Scientist: The target is a HIT domain-containing protein from Actinomycetes.

Its sequence: MFAARAAGIVARMSGCVICDKHNGAGPLVSPVIYRDDLVVITHRGAQGEWARPGYLFVEPRRHVATLDLLDDAETIAFAHAVRASIGALRRVLEPTHVFTFVAGLSAAGVHFHQHVFTRPADTASDVPWHNADTPDAPRIPASGLHALCTELAAALPG

Our starting minibinder: MSNKEKLAIEIVKKARELFSKGKVIFSEGKEMQKFIKENNPSDEEILEKVLSSKDILNYVAQEMQ

Backbone model:
């Protein structure tokens, strides 16, 4: 049966790609910009030979499904990380806007995280705000992603 | 159904969505699109193909996030 054989093939994965990412495992290759005991800030990984500059994730370390399940310390750490991410993106990339959203979650697992991404300064006025990650959005070579993430990490306040 | 079984099913579903309907900008992703169109592979064949390539697997996983 496909499901049982498929589970054997992915046996080395925990079922949550974000938990695996935080533990240095699993399929996600996402540069880390900041990490502490409560929160991680990562950049969206390369798409083959290309990367979309200025697309961050703010990810609580604990596996919970929704924001209201965080405790007070986690909520404060998360909010500070979102604020820091926006500031770093603005200083480094000088976008017209930085957008944030929480999206729907895959059926495979639920781990609360927030998208934080830029609208580049040269984005055409008719591109919808939420669609700034289209195929026509600016890309850099994947080889430039590490340097960008080093610059973003240095731009975090404190 | 186990979390690993759910993950495997989601990987195949996402891969079909991305490589059958989406615009793919990277070279290996375009090869994956061609493979699916030309061979009409089974779910098992898709899963094995995805898991055999770091770049394809990473892309699918990113789009699940």
């Amino acid at each position: 049966m496909f499901a049982a054989r498929a589970a054997g093939i992915v046996a080395r994965m925990s079922g949550c790609v974000i938990c695996d990412k935080h533990n240095g495992a699993g399929p996600l290759v996402s540069p880390v910009i900041y990490r502490d005991d409560l929160v991680v800030i990562t950049h969206r990984g390369a798409q083959g030979e290309w990367a979309r500059p200025g697309y961050l994730f703010v990810e609580p370390r604990r596996h919970v499904a929704t924001l209201d399940l965080l405790d007070d310390a986690e909520t404060i750490a998360f909010a500070h990380a979102v604020r820091a991410s926006i500031g770093a993106l603005r200083r480094v990339l000088e976008p017209t806007h930085v957008f944030t959203f929480v999206a729907g979650l895959s059926a495979a697992g639920v781990h609360f995280h927030q998208h934080v991404f830029t609208r580049p300064a040269d984005t055409a006025s008719d591109v919808p705000w939420h669609n700034a990650d289209t195929p026509d959005a600016p890309r850099i070579p994947a080889s430039g992603l590490h340097a960008l993430c080093t610059e973003l990490a240095a731009a975090l306040p404190g | 159904m186990s979390n690993k079984e759910k993950l495997a099913i989601e990987i195949v579903k996402k891969a079909r969505e991305l490589f059958s309907k989406g615009k793919v900008i990277f070279s290996e992703g375009k090869e994956m699109q061609k493979f699916i169109k030309e061979n009409n592979p089974s779910d098992e064949e898709i899963l094995e193909k995805v898991l055999s390539s770091k770049d394809i697997l990473n892309y699918v996983a990113q789009e699940m996030q």

Where does it sit?

Colleague: Against the target's first helix, Phe2 to Val10, the loops around Pro27, Arg44 to Trp50 and Ala107, and a patch including Glu59 and His113. All structures and binding outcomes here are computed predictions, with nothing measured.

Scientist: Each round changes the binder's running best. First is Ser27Glu, where serine hydrogen-bonds to target Glu49. True or false: predicted binding drops.

Colleague: False; it holds. The backbone bond survives, perhaps offsetting the like charges now adjacent. We keep serine.

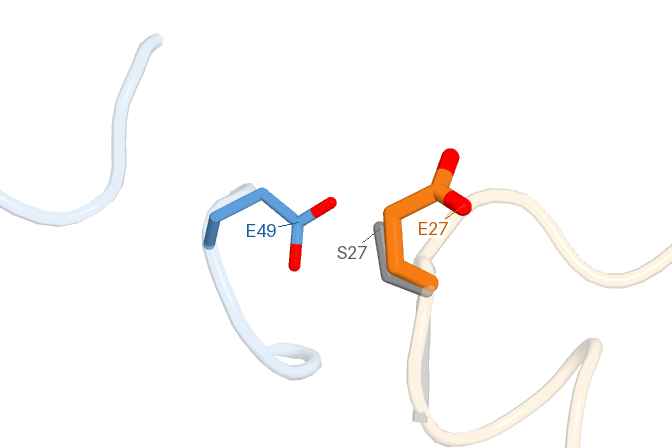
Ser27Glu beside target Glu49, with the old side chain gray, the new orange and target residues blue. Dashes in these pictures mark polar contacts in a single prediction; the text goes by what most predictions agree on, which may be fewer bonds.

Scientist: Glu63 forms a salt bridge with target Arg44. Does Glu63Asp strengthen predicted binding?

Colleague: No, it stays about the same. The shorter aspartate loses the bridge, though new hydrogen bonds from binder Glu10 and Gln62 may compensate. Glutamate stays.

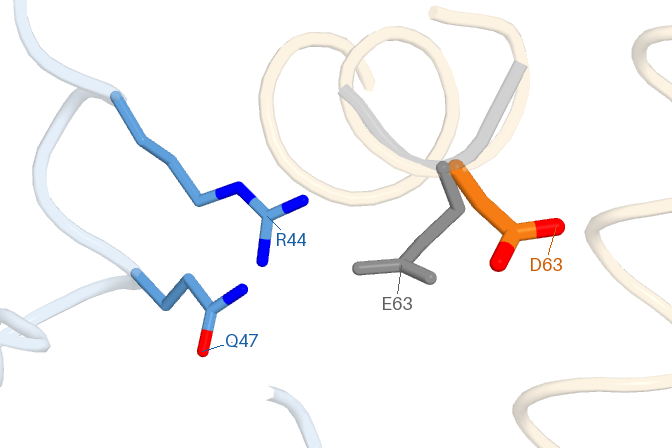
Glu63Asp with target Arg44 and Gln47.

Scientist: Asn58 hydrogen-bonds to the target backbone at Val29 and Ala46. Might Asn58Gln make a weaker binder?

Colleague: A stronger one, the prediction says, and our new running best. Glutamine only grazes those residues, so its own contacts don't explain it. Elsewhere, binder Glu10 and Met64 gain hydrogen bonds to target Ala107 and Ser106, which may help.

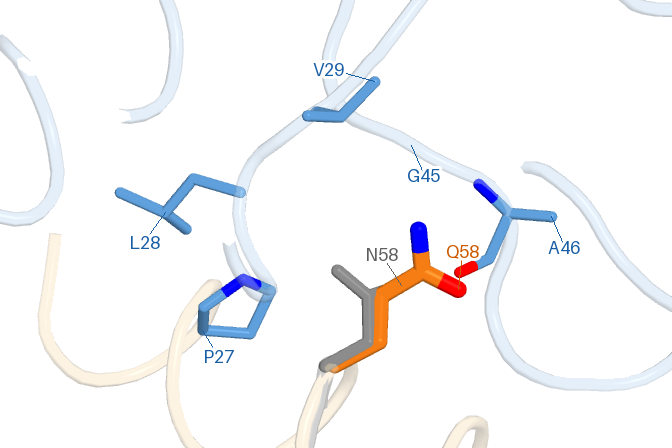
Asn58Gln near target Pro27, Val29, Gly45 and Ala46.

Scientist: Glu10 now rests against target Ser106 and bonds to Ala107's backbone. True or false: Glu10Asp costs binding.

Colleague: False; predicted binding is retained, probably because aspartate makes the same bond. The running best stands.

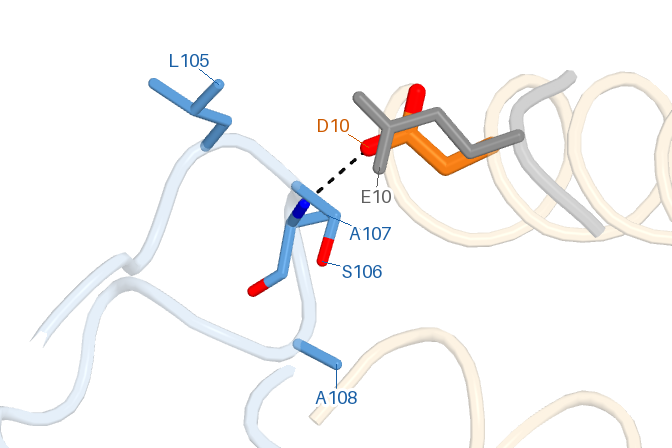
Glu10Asp beside target Ser106, Ala107 and Ala108.

Scientist: Does Glu10Asp help together with Asp43Glu? Asp43 touches target Phe2.

Colleague: No, the prediction is level again. Glu43 still meets Phe2, and Asp10 bonds to Ala107 and Ala108. Both acids seem to tolerate a change in length here, but neither swap is kept.

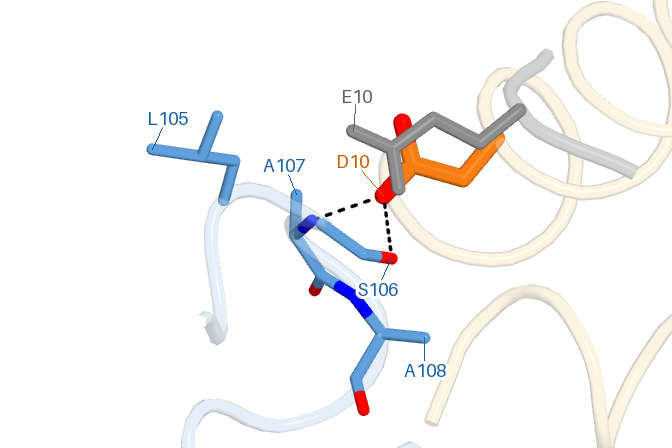
Glu10Asp with target Ser106, Ala107 and Ala108.

Scientist: Asn3 brushes target Gly15, and Glu5 lies against Ala3, Ala4 and Ala7. Would Asn3Ile with Glu5Met weaken binding?

Colleague: It's predicted to be equivalent, so we keep neither. Isoleucine meets Gly15 and Ala107, and methionine lies along the alanines. Binder Ile9 and Glu44 lose target Phe2, however, possibly cancelling any gain.

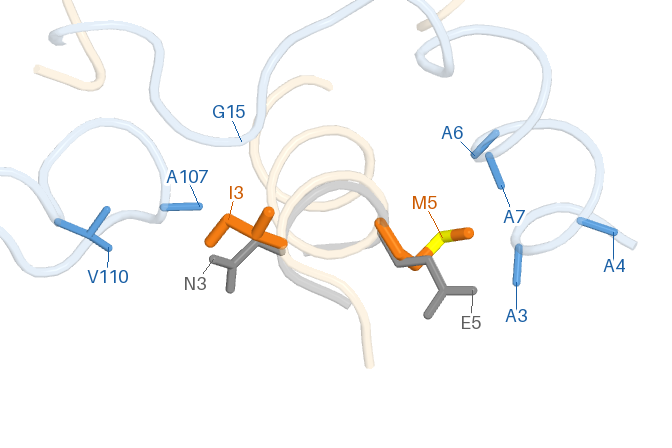
Asn3Ile and Glu5Met near target Ala3, Ala6, Ala7, Gly15 and Ala107.

Scientist: Next, Glu44His with Gln58Asn. Glu44 touches target Phe2 and pairs with Arg5, while Gln58 skims the Val29 area. True or false: binding suffers.

Colleague: True, predicted binding falls. Histidine touches Arg5 without a salt bridge, and asparagine meets Pro27 without regaining its earlier bonds. Losing the charge pair and undoing a helpful swap could both contribute.

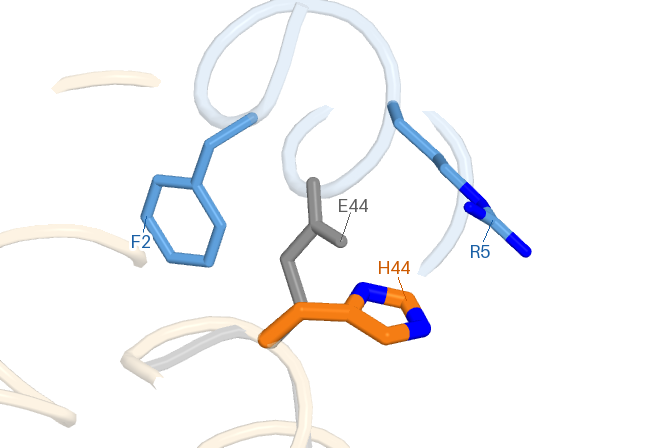
Glu44His beside target Phe2 and Arg5.

Scientist: Does Glu5Ile with Ile25Ala strengthen binding? Glu5 lines the target's first helix, and Ile25 nestles against its Trp50, Pro135 and Arg139.

Colleague: No, it's predicted to weaken. Ile5 keeps only Ala7, and Ala25 hardly reaches Trp50 or Pro135. Lost hydrophobic contact is a plausible cause, though the swaps aren't separated.

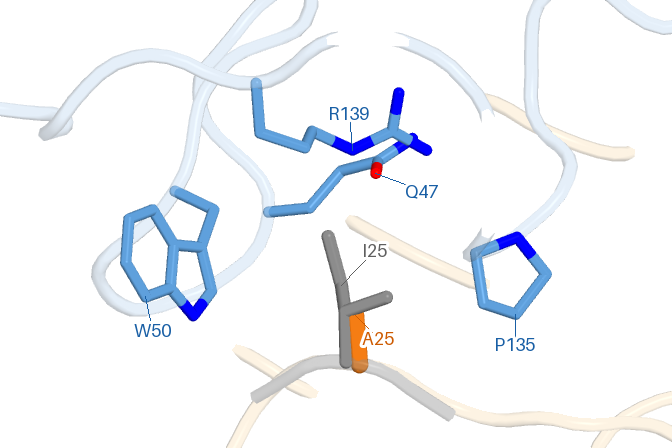
Ile25Ala with target Trp50, Pro135 and Arg139.

Scientist: Tyr59 touches target Gln47, and Ala61 touches Pro27 and Leu28. I wonder whether Tyr59His with Ala61Leu weakens binding.

Colleague: It strengthens in the prediction, and both swaps join the running best. The partners are unchanged, but leucine may cover that nonpolar patch more fully. Binder Asn3 and Gln58 also gain bonds to the target backbone at Gly15 and Val29. Neither swap can take sole credit.

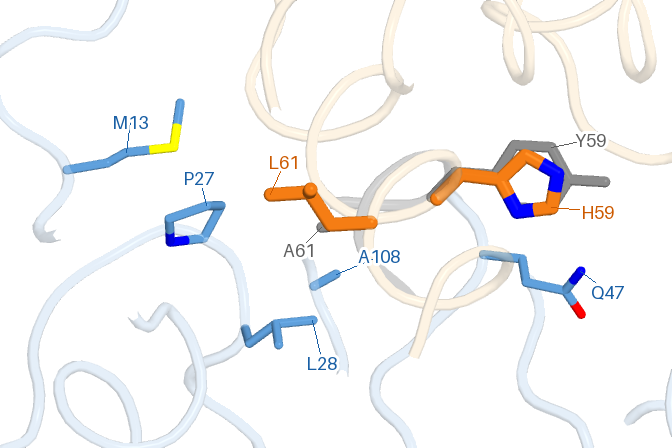
Tyr59His and Ala61Leu near target Pro27, Leu28 and Gln47.

Scientist: Now Lys6Leu with Glu10Asp. Lys6 grazes target Ala107, and Glu10 bonds to it. True or false: binding is lost.

Colleague: True, some is, by prediction. Leucine also just grazes it, and aspartate keeps the bond. Binder Lys4 loses target Ser14, but the contacts offer no clear explanation.

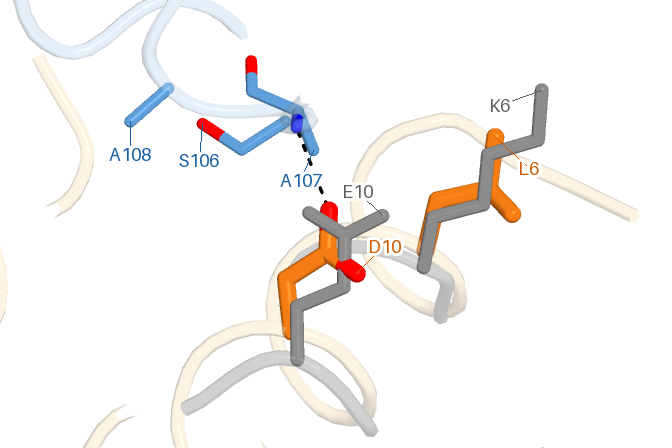
Lys6Leu and Glu10Asp beside target Ser106, Ala107 and Ala108.

Scientist: Asn3 bonds to the target backbone at Gly15 and Ala107, and Lys4 at Ala11 and Met13. Does Asn3Lys with Lys4Arg improve binding?

Colleague: No, predicted binding weakens. Lys3 loses asparagine's bonds, and Arg4 keeps only the one to Met13. A compact amide probably fits between those loops better than a long lysine.

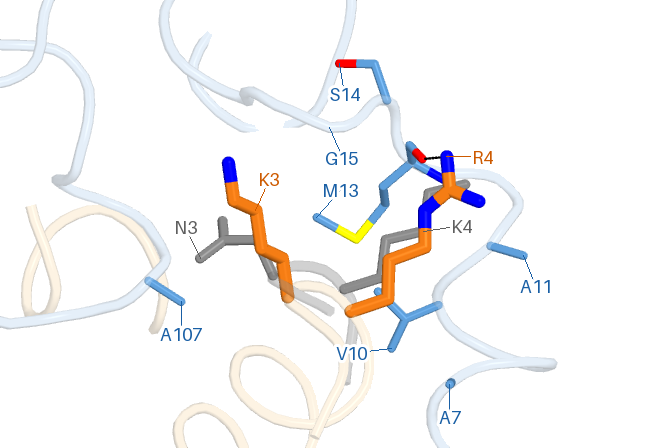
Asn3Lys and Lys4Arg near target Ala11, Met13, Gly15 and Ala107.

Scientist: Asn3 and Glu10 both bond to target Ala107. Would Asn3Ser with Glu10Ser give a weaker binder?

Colleague: Yes, a weaker one is predicted. Neither serine keeps a hydrogen bond to the target, likely because they're too short.

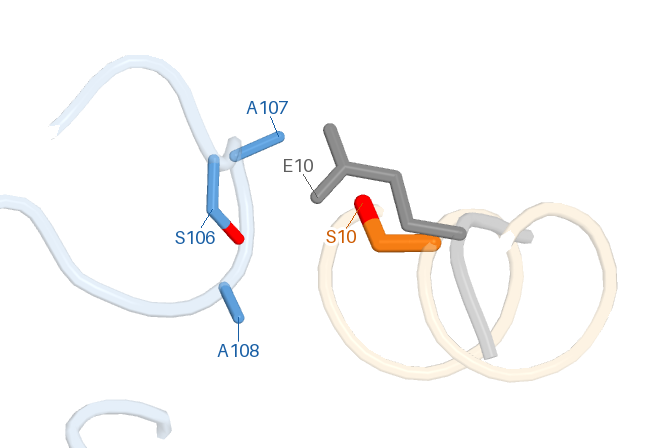
Glu10Ser beside target Ser106, Ala107 and Ala108.

Scientist: Leu7 lies against target Ala107 and Ala108, and Ala8 against Ala6 and Val10. True or false: Leu7Arg with Ala8Ile costs binding.

Colleague: True, and the predicted loss is large. Arginine bonds to the backbone of Ser14 and Gly15, and isoleucine meets Phe2 and Val10. But binder Asn3 and Lys4 lose backbone partners, suggesting that the extra bulk displaces the helix.

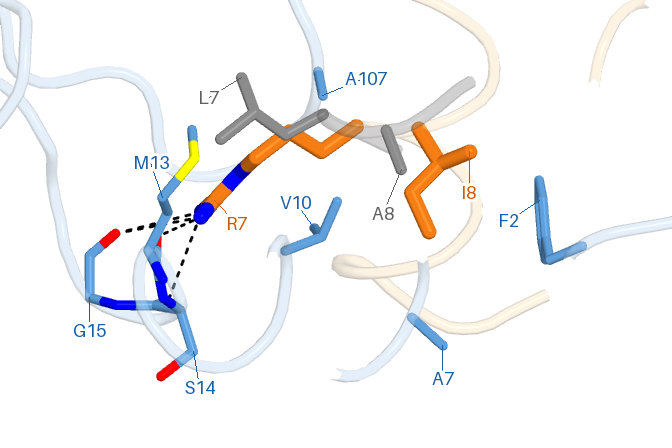
Leu7Arg and Ala8Ile near target Phe2, Val10, Ser14, Gly15 and Ala107.

Scientist: Does Lys4Arg with Glu10Asp strengthen binding? The originals bond to target Ala11, Met13 and Ala107.

Colleague: No, the prediction is weaker. Those bonds all persist, so the contacts don't account for it.

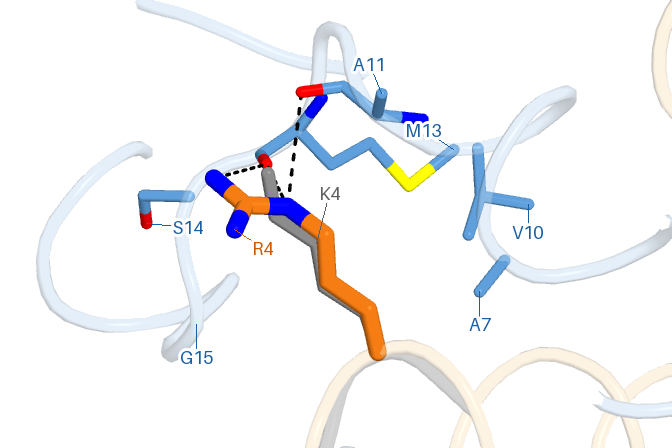
Lys4Arg with target Ala11, Met13 and Ser14.

Scientist: Gln58 bonds to target Val29. Gln65 sits against Ile18 and Phe57, bonding to Glu59 and, through its backbone, to His113 and His115. Might Gln58Phe with Gln65Trp weaken binding?

Colleague: Yes, it's predicted to be far weaker. Phenylalanine meets Leu28, Gly45 and Gln47, and tryptophan spreads across its patch, but those hydrogen bonds vanish. Ring contact apparently can't replace them.

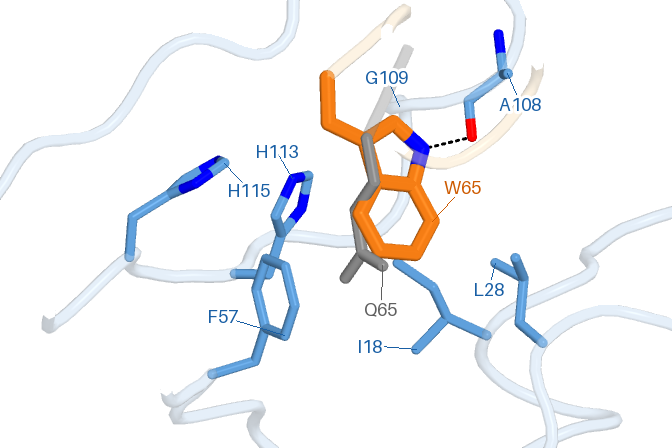
Gln65Trp among target Ile18, Leu28, Phe57, His113 and His115.

Scientist: True or false: Gln65Phe alone, at that same patch, costs binding.

Colleague: True, predicted binding drops. The ring touches target Leu28, Phe57, Ala108 and Gly109, but the bonds to Glu59 and the histidines go. This isolates position 65, which seems to need a polar side chain.

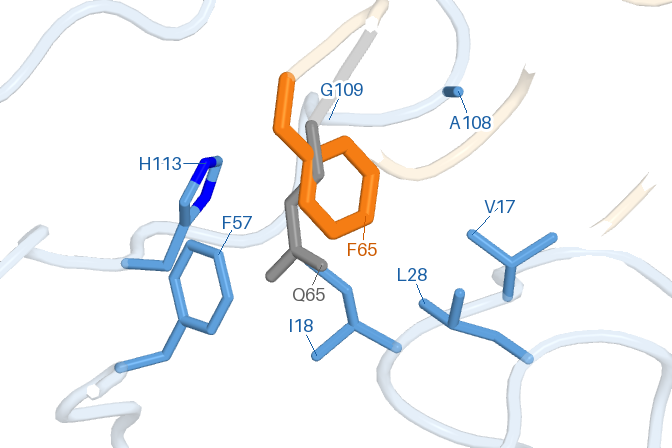
Gln65Phe near target Leu28, Phe57, Ala108 and His113.

Scientist: Glu63 pairs with target Arg44 but lies near Asp133. Does Glu63Arg strengthen binding?

Colleague: No, predicted binding falls steeply. Arginine pairs with Asp133 but faces the positive Arg44 and Arg139. Since aspartate was tolerated earlier without a bridge, repulsion is the likelier cause.

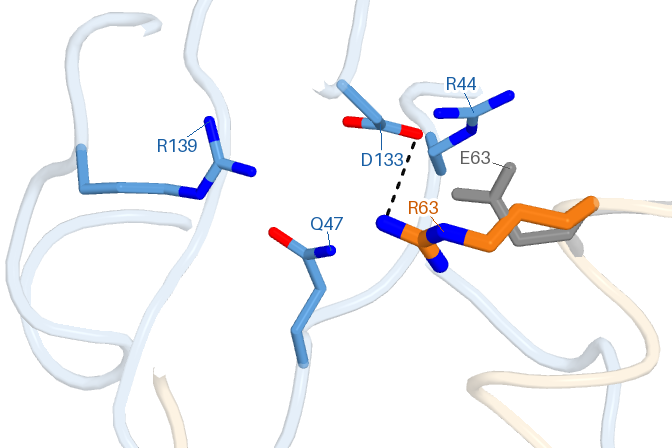
Glu63Arg among target Arg44, Asp133 and Arg139.

Scientist: Which design is best overall?

Colleague: The one carrying Asn58Gln, Tyr59His and Ala61Leu. It has a confidently modelled interface and far better predicted binding than the start.

Its sequence: MSNKEKLAIEIVKKARELFSKGKVIFSEGKEMQKFIKENNPSDEEILEKVLSSKDILQHVLQEMQ

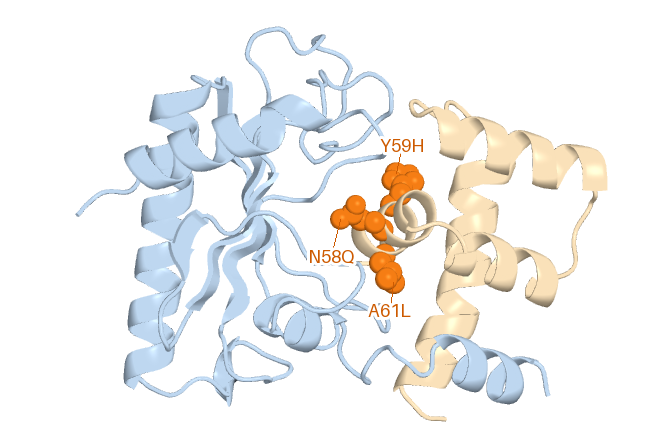
The final complex, with the target pale blue, the binder pale orange and changed side chains as orange spheres.

Scientist: So what does this target want from a binder?

Colleague: The predictions favor polar side chains that reach its exposed backbone: the binder's Asn3, Lys4, Glu10, Gln58 and Gln62. They also favor Gln65 facing target Glu59, and an acid at 63 beside target Arg44. Between these come nonpolar contacts, with Leu7 against target Ala107 and Ala108, Ile25 against Trp50, and Leu61 against Pro27 and Leu28. Evidence from paired swaps is less certain, but it supports keeping Glu44 opposite target Arg5.

The predictions argue against a positive charge at binder position 63 and aromatic rings at 65. More tentatively, avoid extra bulk at 7 and 8, shrinking Ile25, or cutting positions 3 and 10 down to serine.